# Mutating a nanobody against secondary thiamine-phosphate synthase enzyme

The nanobody covers a patch of this bacterial enzyme where the N-terminal strand lies near a second strand and a helix. The patch offers exposed backbone for hydrogen bonding, hydrophobic isoleucine and leucine side chains, and charged groups, including glutamates and an arginine on the helix.

Target sequence: MQTIQLKTSHKSEMIEITEIVKEAVIRSGVSNGSCIVYSPHTTTGVLLFENVDPNLQRDYLAHMSRLVPKSDRYAHGTNADAHLKSALCGNSVSIPVVDAKLMLGQWQGIFFCEFDGPRDERTLYIKVVNG

Starting nanobody: EVQLVESGGGVVQPGGSLRLSCAASGFTFSDSDMYWYRQAAGIERELIASIYSVNAIWYADSVKGRFTISRDNSENTMYLQMNSLRAEDTGLYYCVKQGVRYLPGFGKITYFHWGQGTLVTVSS

Modelled complex:
């Protein structure tokens, strides 16, 4: 299993990690199987998203903030919105690996989402499973 | 036009420290993923650390906890802080940049630009 350390700079942000994951697949030596991308934080997310138009990433973060407002009647403390956004986004994706390549569609990228930044260090795990 | 110039290598005792630098030019440094490789005599080159343009970092298990990669985009310089050095860390240390070329009909082709290397010797 491979560990990536990430630094985030904003309260909310999306970071494309597609090339990082591709390199991890190559380093794993697995030609056919599955790649799991997992963030072990309750205020972050991992998703497959369109990686061509950056306006869609902006729209995603903006609409998540409308769906889960910073101020609401949350029973949790000051970062409840970040926890809820993380749960809605999800914290892992699984992508098939064939011939040492991620089976991503033409428009798909792999993204790490920060919902409670900035953070000096976030952890991302990449597990490539033979199969 | 791509140039990568390593410095900071030298002779050090086991347990000592060295800081390597890689001065980069001929490309947009802040948009580039950068790497440290090393090579001991008679052995294949080993990737030991990666630092990505998105401020993500990966370490090989052989150096994790002892080495720290960093970058200064304002100085176009990557660094490798090497602590708790061991005899097995002896070798040539290379600064490496990934490049991308698109070929019609074949898509994306990746390749590497290598510096000349800086020698690190850990000996009693």
């Amino acid at each position: 299993m491979q560990t990536i350390q990430l630094k985030t700079s904003h309260k909310s942000e999306m970071i494309e990690i597609t090339e990082i994951v591709k390199e991890a697949v190559i380093r794993s030596g697995v030609s056919n199987g599955s790649c799991i991308v997992y963030s072990p934080h309750t205020t972050t997310g991992v998703l497959l998203f369109e990686n061509v138009d950056p306006n869609l990433q902006r729209d995603y973060l903006a609409h998540m903030s409308r769906l889960v407002p910073k101020s609401d009647r949350y029973a949790h403390g000051t970062n409840a919105d970040a926890h809820l956004k993380s749960a809605l986004c999800g914290n892992s994706v699984s992508i098939p690996v064939v011939d040492a390549k991620l089976m991503l569609g033409q428009w798909q990228g792999i993204f790490f989402c920060e919902f409670d930044g900035p953070r000096d260090e976030r952890t991302l795990y990449i597990k490539v499973v033979n199969g | 036009e791509v140039q990568l110039v390593e410095s900071g290598g030298g002779v050090v005792q086991p347990g000592g420290s060295l800081r390597l630098s890689c001065a980069a030019s001929g490309f947009t440094f802040s948009d580039s993923d950068m790497y440290w490789y090393r090579q001991a005599a008679g052995i294949e080159r080993e990737l030991i650390a990666s630092i990505y343009s998105v401020n993500a970092i990966w370490y090989a298990d052989s150096v994790k906890g002892r080495f720290t990669i960093s970058r200064d985009n304002s100085e176009n310089t990557m660094y490798l802080q090497m602590n708790s050095l061991r005899a097995e860390d002896t070798g040539l240390y290379y600064c490496v940049k990934q490049g991308v070329r698109y070929l019609p009909g074949f898509g994306k082709i990746t390749y590497f630009h290598w510096g000349q290397g800086t020698l690190v010797t850990v000996s009693s």

At the start, the nanobody's CDR2 loop runs along the target's strand, with Asn55 and Ile57 making backbone hydrogen bonds to target Lys7 and Gln5, respectively. In the same loop, Val54 rests against target Ile15, Ala56 against target Leu6, and Trp58 against target Ile4 and Arg27. Binder Tyr35 and Tyr52 both hydrogen-bond to target Glu23, which also lies near the like-charged binder Asp33. From CDR3, Lys108 forms a salt bridge with target Glu19.

None of these nanobodies has been made or assayed, so every structure and outcome is a prediction. Each variant is built on and compared with the current lead, initially the starting nanobody.

## p.Ser50Tyr + p.Ile57Leu

The variant p.Ser50Tyr + p.Ile57Leu ranks far worse than the starting design. Beforehand, binder Ser50 grazes target Arg27 and binder Ile57 pairs with the backbone of target Gln5. Afterwards, the nanobody cannot be placed reliably. A bulky tyrosine may crowd the interface, but the two mutations' effects cannot be separated.

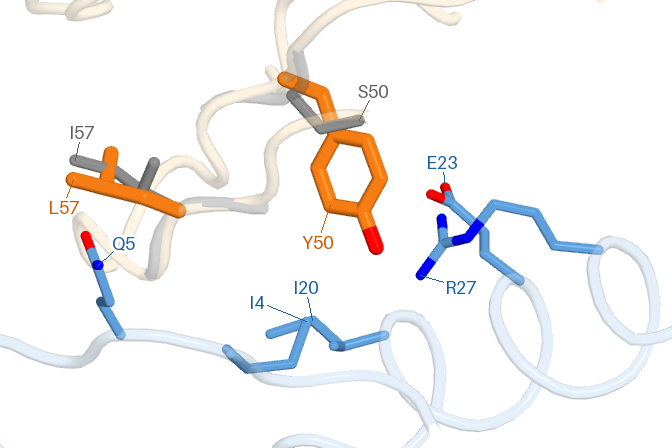
The p.Ser50Tyr + p.Ile57Leu variant is overlaid on the earlier pose near target Gln5, Glu23 and Arg27, with old side chains gray, new ones orange and target residues blue. Each close-up shows one of several predicted models, with close polar atoms joined by dashes; some don't hold up in repeat predictions, and the text doesn't count them.

## p.Val54Asn

With p.Val54Asn, the design ranks far worse. Valine makes a hydrophobic contact with target Ile15, whereas the asparagine variant has no dependable predicted arrangement. The side chains are similar in size, so the likely cost is putting a polar amide against a nonpolar surface.

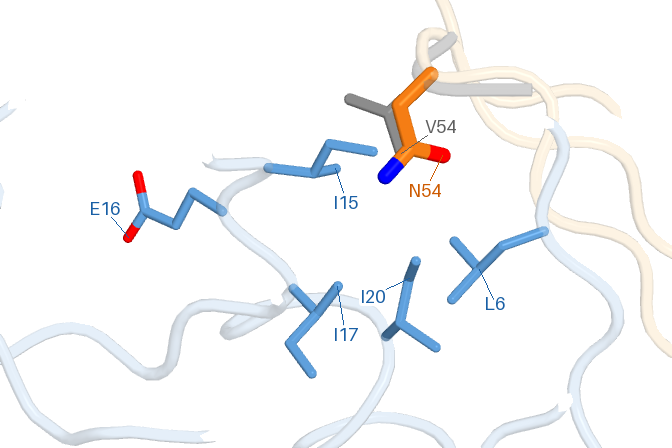
The p.Val54Asn mutation is superimposed on the earlier pose beside target Leu6, Ile15 and Ile20.

## p.Tyr52Met

The mutation p.Tyr52Met ranks far worse than the current lead. The CDR2 tyrosine lies against target Ile20 and Glu23 and hydrogen-bonds to the glutamate. With methionine, the binding geometry becomes uncertain, plausibly because a flexible hydrophobic chain replaces neither the flat ring nor its hydroxyl.

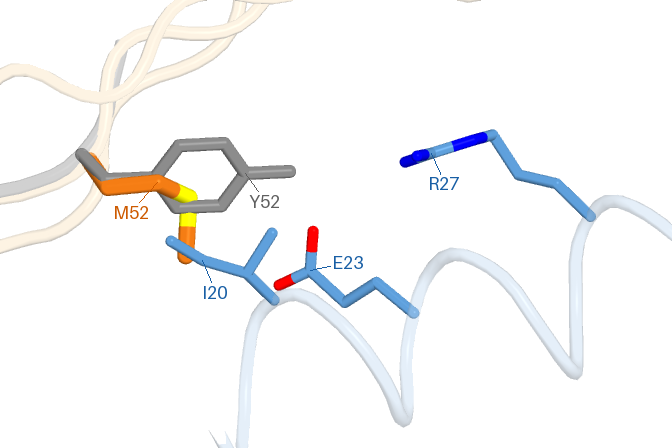
The p.Tyr52Met mutation is overlaid on the earlier pose with target Ile20, Glu23 and Arg27.

## p.Tyr59Asp

At the end of CDR2, p.Tyr59Asp ranks worse. Tyrosine only brushes target Gln5, and aspartate keeps no consistent contact. The nanobody also shifts, and its Lys108 loses the salt bridge to target Glu19. The added negative charge or the missing ring may therefore affect how the whole binder sits.

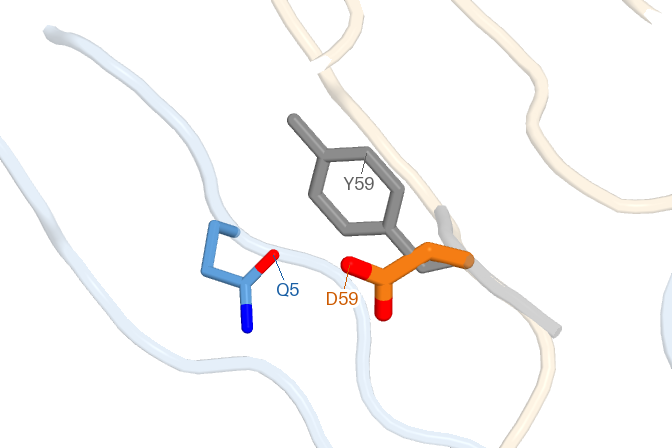
The p.Tyr59Asp mutation is shown with target Gln5.

## p.Ile57Tyr

The variant p.Ile57Tyr ranks better and becomes the current lead. The backbone hydrogen bond to target Gln5 survives, while the new side chain lies against that glutamine and hydrogen-bonds to target Glu121. Elsewhere, binder Tyr52 gains a hydrogen bond to target Arg27. These additions, made without disturbing the strand pairing, may explain the gain.

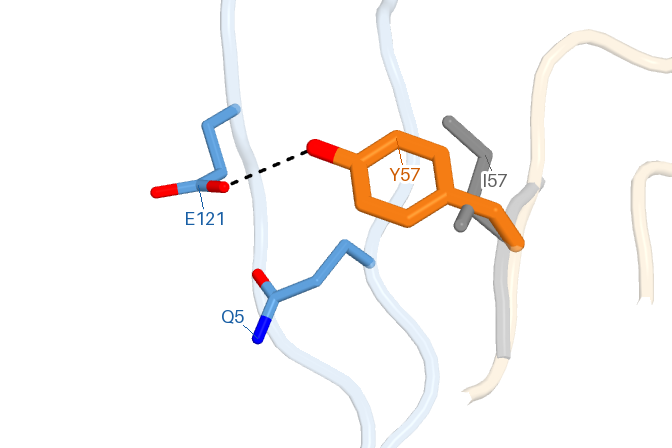
The p.Ile57Tyr mutation appears with target Gln5 and Glu121.

## p.Tyr52Val

Introducing p.Tyr52Val makes the design rank far worse. In the current lead, the tyrosine contacts target Ile20 and Glu23 and hydrogen-bonds to target Glu23 and Arg27. The valine variant yields no trustworthy placement. Taken with the methionine result, this suggests that hydrophobicity alone is insufficient here, and that tyrosine's reach, ring or hydroxyl matters.

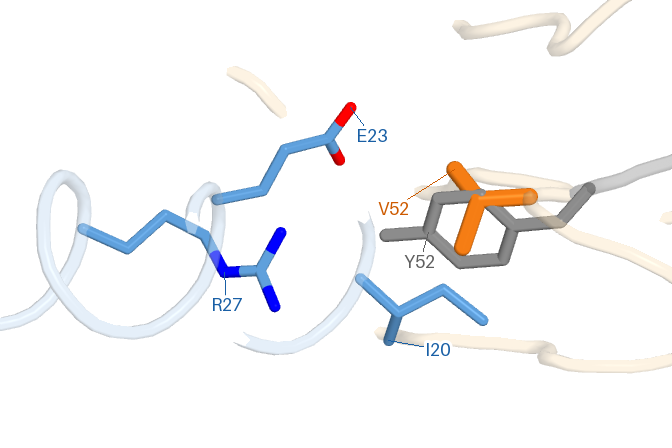
The p.Tyr52Val mutation is laid over the earlier pose near target Ile20, Glu23 and Arg27.

## p.Val54Trp

The p.Val54Trp variant ranks far worse. Valine fits against target Ile15, but with tryptophan the complex is no longer modelled with confidence. The indole is probably too large for the space. Since asparagine also fares badly, this position appears to need both modest size and nonpolar character.

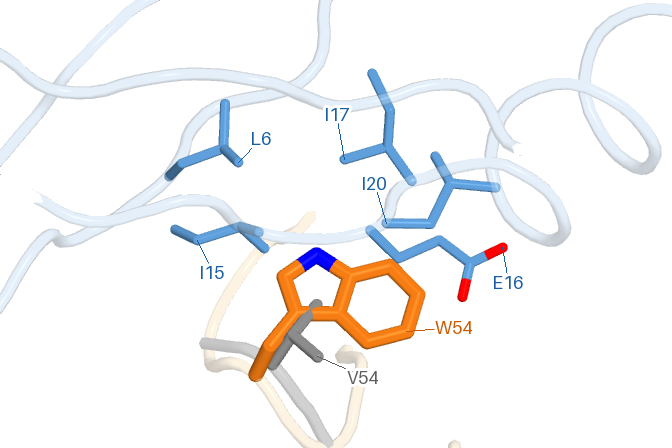
The p.Val54Trp mutation is superimposed on the earlier pose among target Leu6, Ile15, Ile17 and Ile20.

## p.Tyr35Asn

In CDR1, p.Tyr35Asn ranks worse. Tyrosine both leans on target Glu23 and hydrogen-bonds to it, while asparagine, presumably too short, makes no lasting contact with the target. Binder Tyr52 also loses its packing against that glutamate. Binder Gln98 picks up a hydrogen bond to it, but this apparently does not compensate.

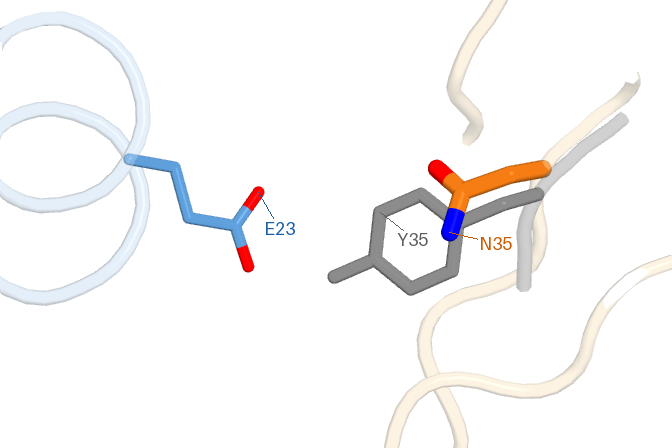
The p.Tyr35Asn mutation is shown with target Glu23.

## p.Ser50Val

With p.Ser50Val, the design ranks about the same, and serine is retained. Serine lightly touches target Arg27, and valine makes similarly faint contact with target Glu23 and Arg27. Binder Tyr57 loses its hydrogen bond to target Glu121 at no evident cost, which hints that this bond contributes little.

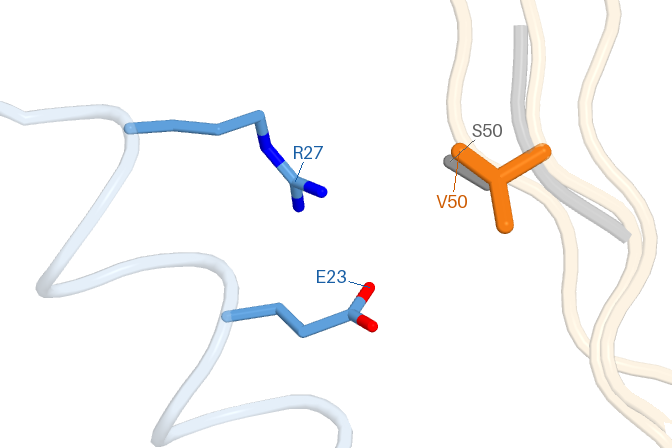
The p.Ser50Val mutation appears beside target Glu23 and Arg27.

## p.Ala56Leu

The mutation p.Ala56Leu ranks far worse. Alanine's methyl group sits against target Leu6, between the binder residues that pair with the target's backbone. No reliable complex emerges with leucine. A reasonable inference is that the larger side chain pushes the strands apart, even though its hydrophobic chemistry suits the surroundings.

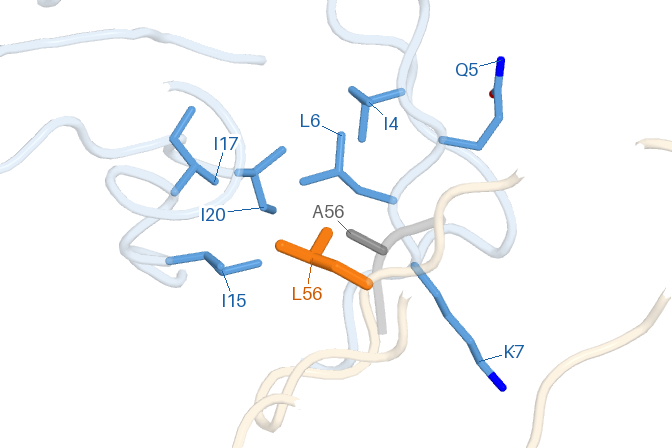
The p.Ala56Leu mutation is overlaid on the earlier pose near target Ile4, Leu6, Ile15 and Ile20.

## p.Gln98Arg + p.Phe112Tyr

The CDR3 pair p.Gln98Arg + p.Phe112Tyr ranks better, and both mutations join Tyr57 in the current lead. Binder Gln98 only skims target Glu23, whereas arginine forms a salt bridge with it. A long, positive side chain suits this acidic part of the helix and may offset repulsion from binder Asp33. Neither phenylalanine nor tyrosine at position 112 contacts the target consistently. The salt bridge is a plausible explanation, but neither mutation is tested alone.

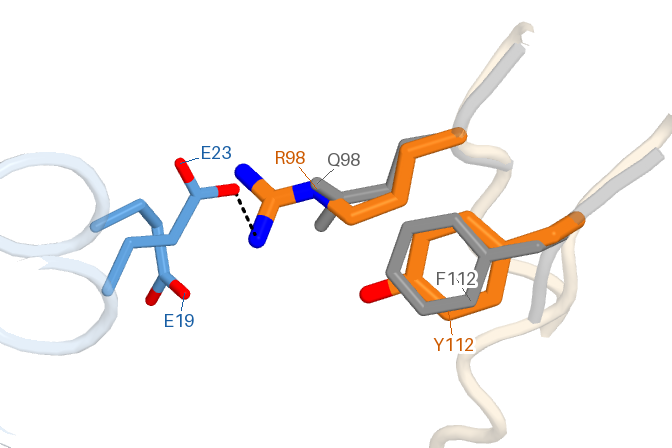
The p.Gln98Arg + p.Phe112Tyr mutations are shown with target Glu19 and Glu23.

## p.Tyr59Phe

The variant p.Tyr59Phe ranks about level with the current lead and is not carried forward. Removing the hydroxyl ends a marginal contact with target Gln5. That contact thus seems dispensable, and the earlier setback with aspartate more likely reflects its charge or the loss of the ring.

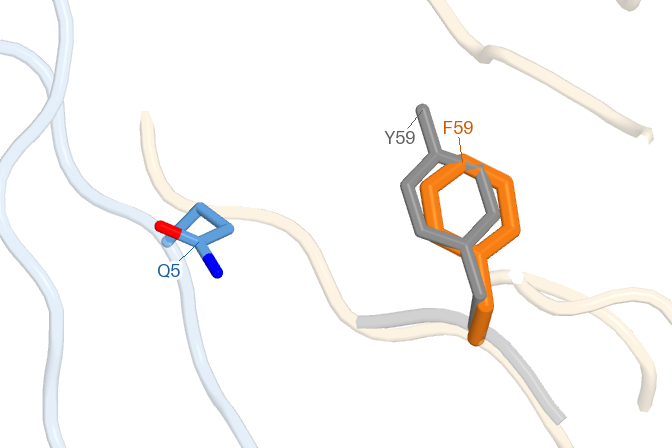
The p.Tyr59Phe mutation appears with target Gln5.

## p.Asn55Trp

After p.Asn55Trp, the ranking is essentially unchanged, so asparagine stays. Both residues make the same backbone hydrogen bond with target Lys7. The contact belongs to the main chain, which probably explains why this position accepts bulk that its immediate neighbours do not.

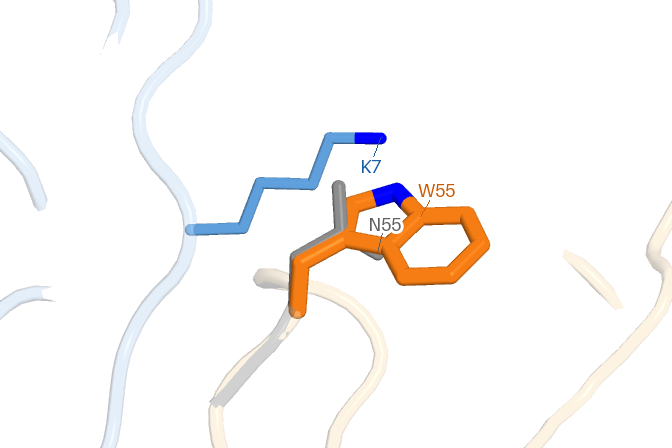
The p.Asn55Trp mutation is shown beside target Lys7.

## p.Tyr57Ile

The reversion p.Tyr57Ile ranks better and becomes the current lead. Isoleucine keeps the backbone hydrogen bond to target Gln5 but gives up tyrosine's packing against it. The hydrogen bond to target Glu121 is already absent before this change.

These contacts do not explain the improvement. Tyrosine is preferred before the CDR3 mutations and isoleucine after them, so a residue's value may depend on the rest of the binder.

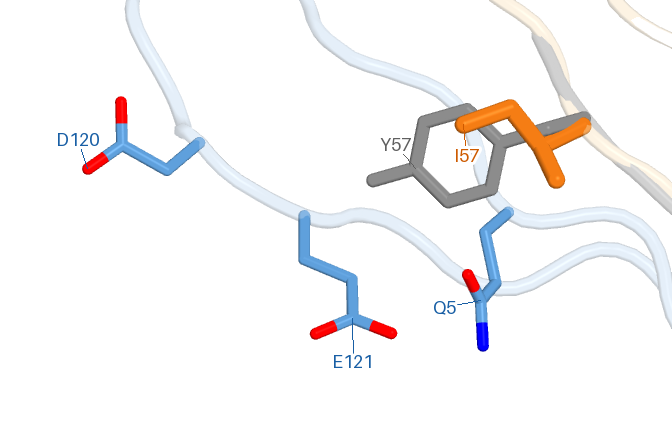
The p.Tyr57Ile mutation appears with target Gln5, Asp120 and Glu121.

## p.Tyr35His

With p.Tyr35His, the design ranks far worse. Tyrosine's hydrogen bond and close packing with target Glu23 give way to a glancing contact. Histidine is aromatic and can donate a hydrogen bond, but like asparagine it is shorter than tyrosine. Both results suggest that the polar group must reach far enough to meet the carboxylate.

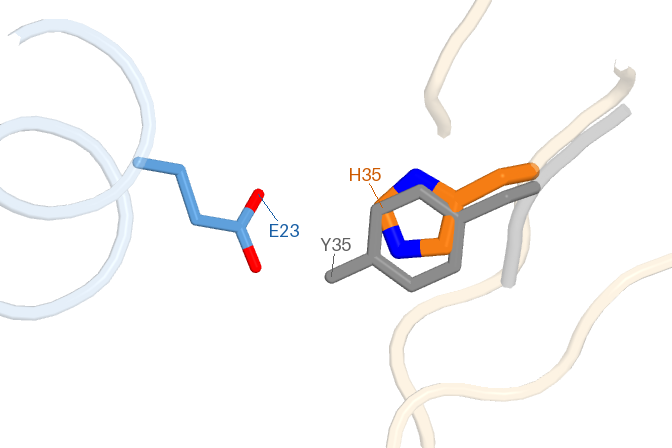
The p.Tyr35His mutation is shown with target Glu23.

## p.Ile57Thr + p.Trp58Asn

The combination p.Ile57Thr + p.Trp58Asn ranks worse and is not kept. Binder position 57 loses its backbone hydrogen bond to target Gln5 and merely brushes target Ile4. At position 58, tryptophan's contacts with target Ile4 and Arg27 are replaced by a hydrogen bond to target Gln2 and packing against target Glu23.

The nanobody moves, forming hydrogen bonds from its Leu47 backbone to target Arg27, its Ser50 to target Glu23, and its Tyr52 to the backbone of target Glu19. Binder Asp33 is no longer close to target Glu23, but binder Tyr35 loses its contacts there too. The new bonds seem not to repay the losses, though neither mutation can be singled out.

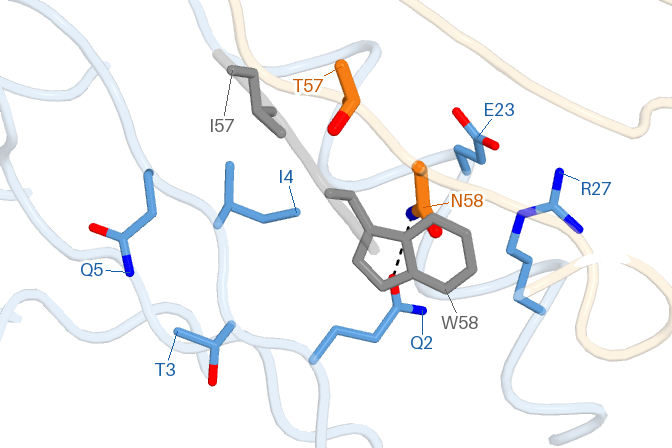
The p.Ile57Thr + p.Trp58Asn mutations appear with target Gln2, Ile4, Gln5, Glu23 and Arg27.

## The final design: p.Gln98Arg + p.Phe112Tyr

The best design is the one produced by p.Tyr57Ile. Because that mutation restores the original residue, it differs from the start only by p.Gln98Arg + p.Phe112Tyr. It ranks far better than the starting nanobody, and its interface is predicted with confidence.

Final nanobody: EVQLVESGGGVVQPGGSLRLSCAASGFTFSDSDMYWYRQAAGIERELIASIYSVNAIWYADSVKGRFTISRDNSENTMYLQMNSLRAEDTGLYYCVKRGVRYLPGFGKITYYHWGQGTLVTVSS

Binder Arg98 now forms salt bridges with both target Glu19 and Glu23, while the starting salt bridge from binder Lys108 is absent. The main CDR1 and CDR2 contacts persist, and binder Tyr52 retains its added hydrogen bond to target Arg27.

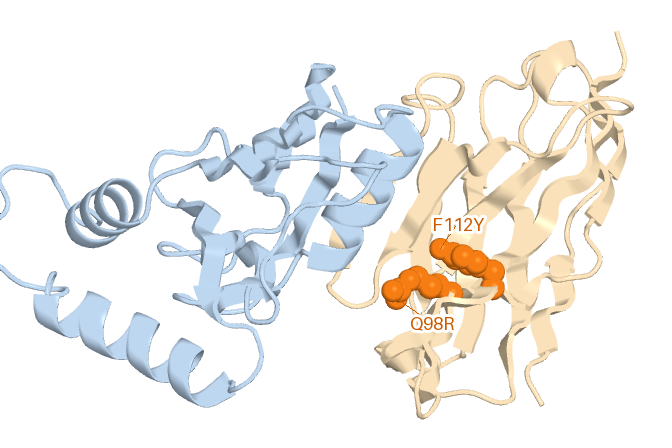
The whole final complex shows the target in pale blue and the binder in pale orange, with the side chains from p.Gln98Arg + p.Phe112Tyr as orange spheres.

## What this target wants from a binder

Along the strand, the predictions favor backbone pairing from binder positions 55 and 57 to target Lys7 and Gln5. Position 55 accepts asparagine or tryptophan, and position 57 prefers isoleucine to tyrosine alongside the final CDR3. The adjacent hydrophobic surface favors compact, nonpolar side chains, binder Val54 and Ala56. Binder Trp58 covers target Ile4 and Arg27, although its individual contribution is untested.

On the helix, the predictions favor tyrosines at binder positions 35 and 52, each bringing a ring and a hydroxyl to target Glu23. They also favor positively charged Arg98 facing the target's glutamates, in combination with binder Tyr112.

The changes to avoid, on this computed evidence, are replacing Tyr35 or Tyr52, adding bulk at binder positions 54 or 56, making position 54 polar, exchanging the aromatic ring at position 59 for aspartate, and disrupting the backbone pairing.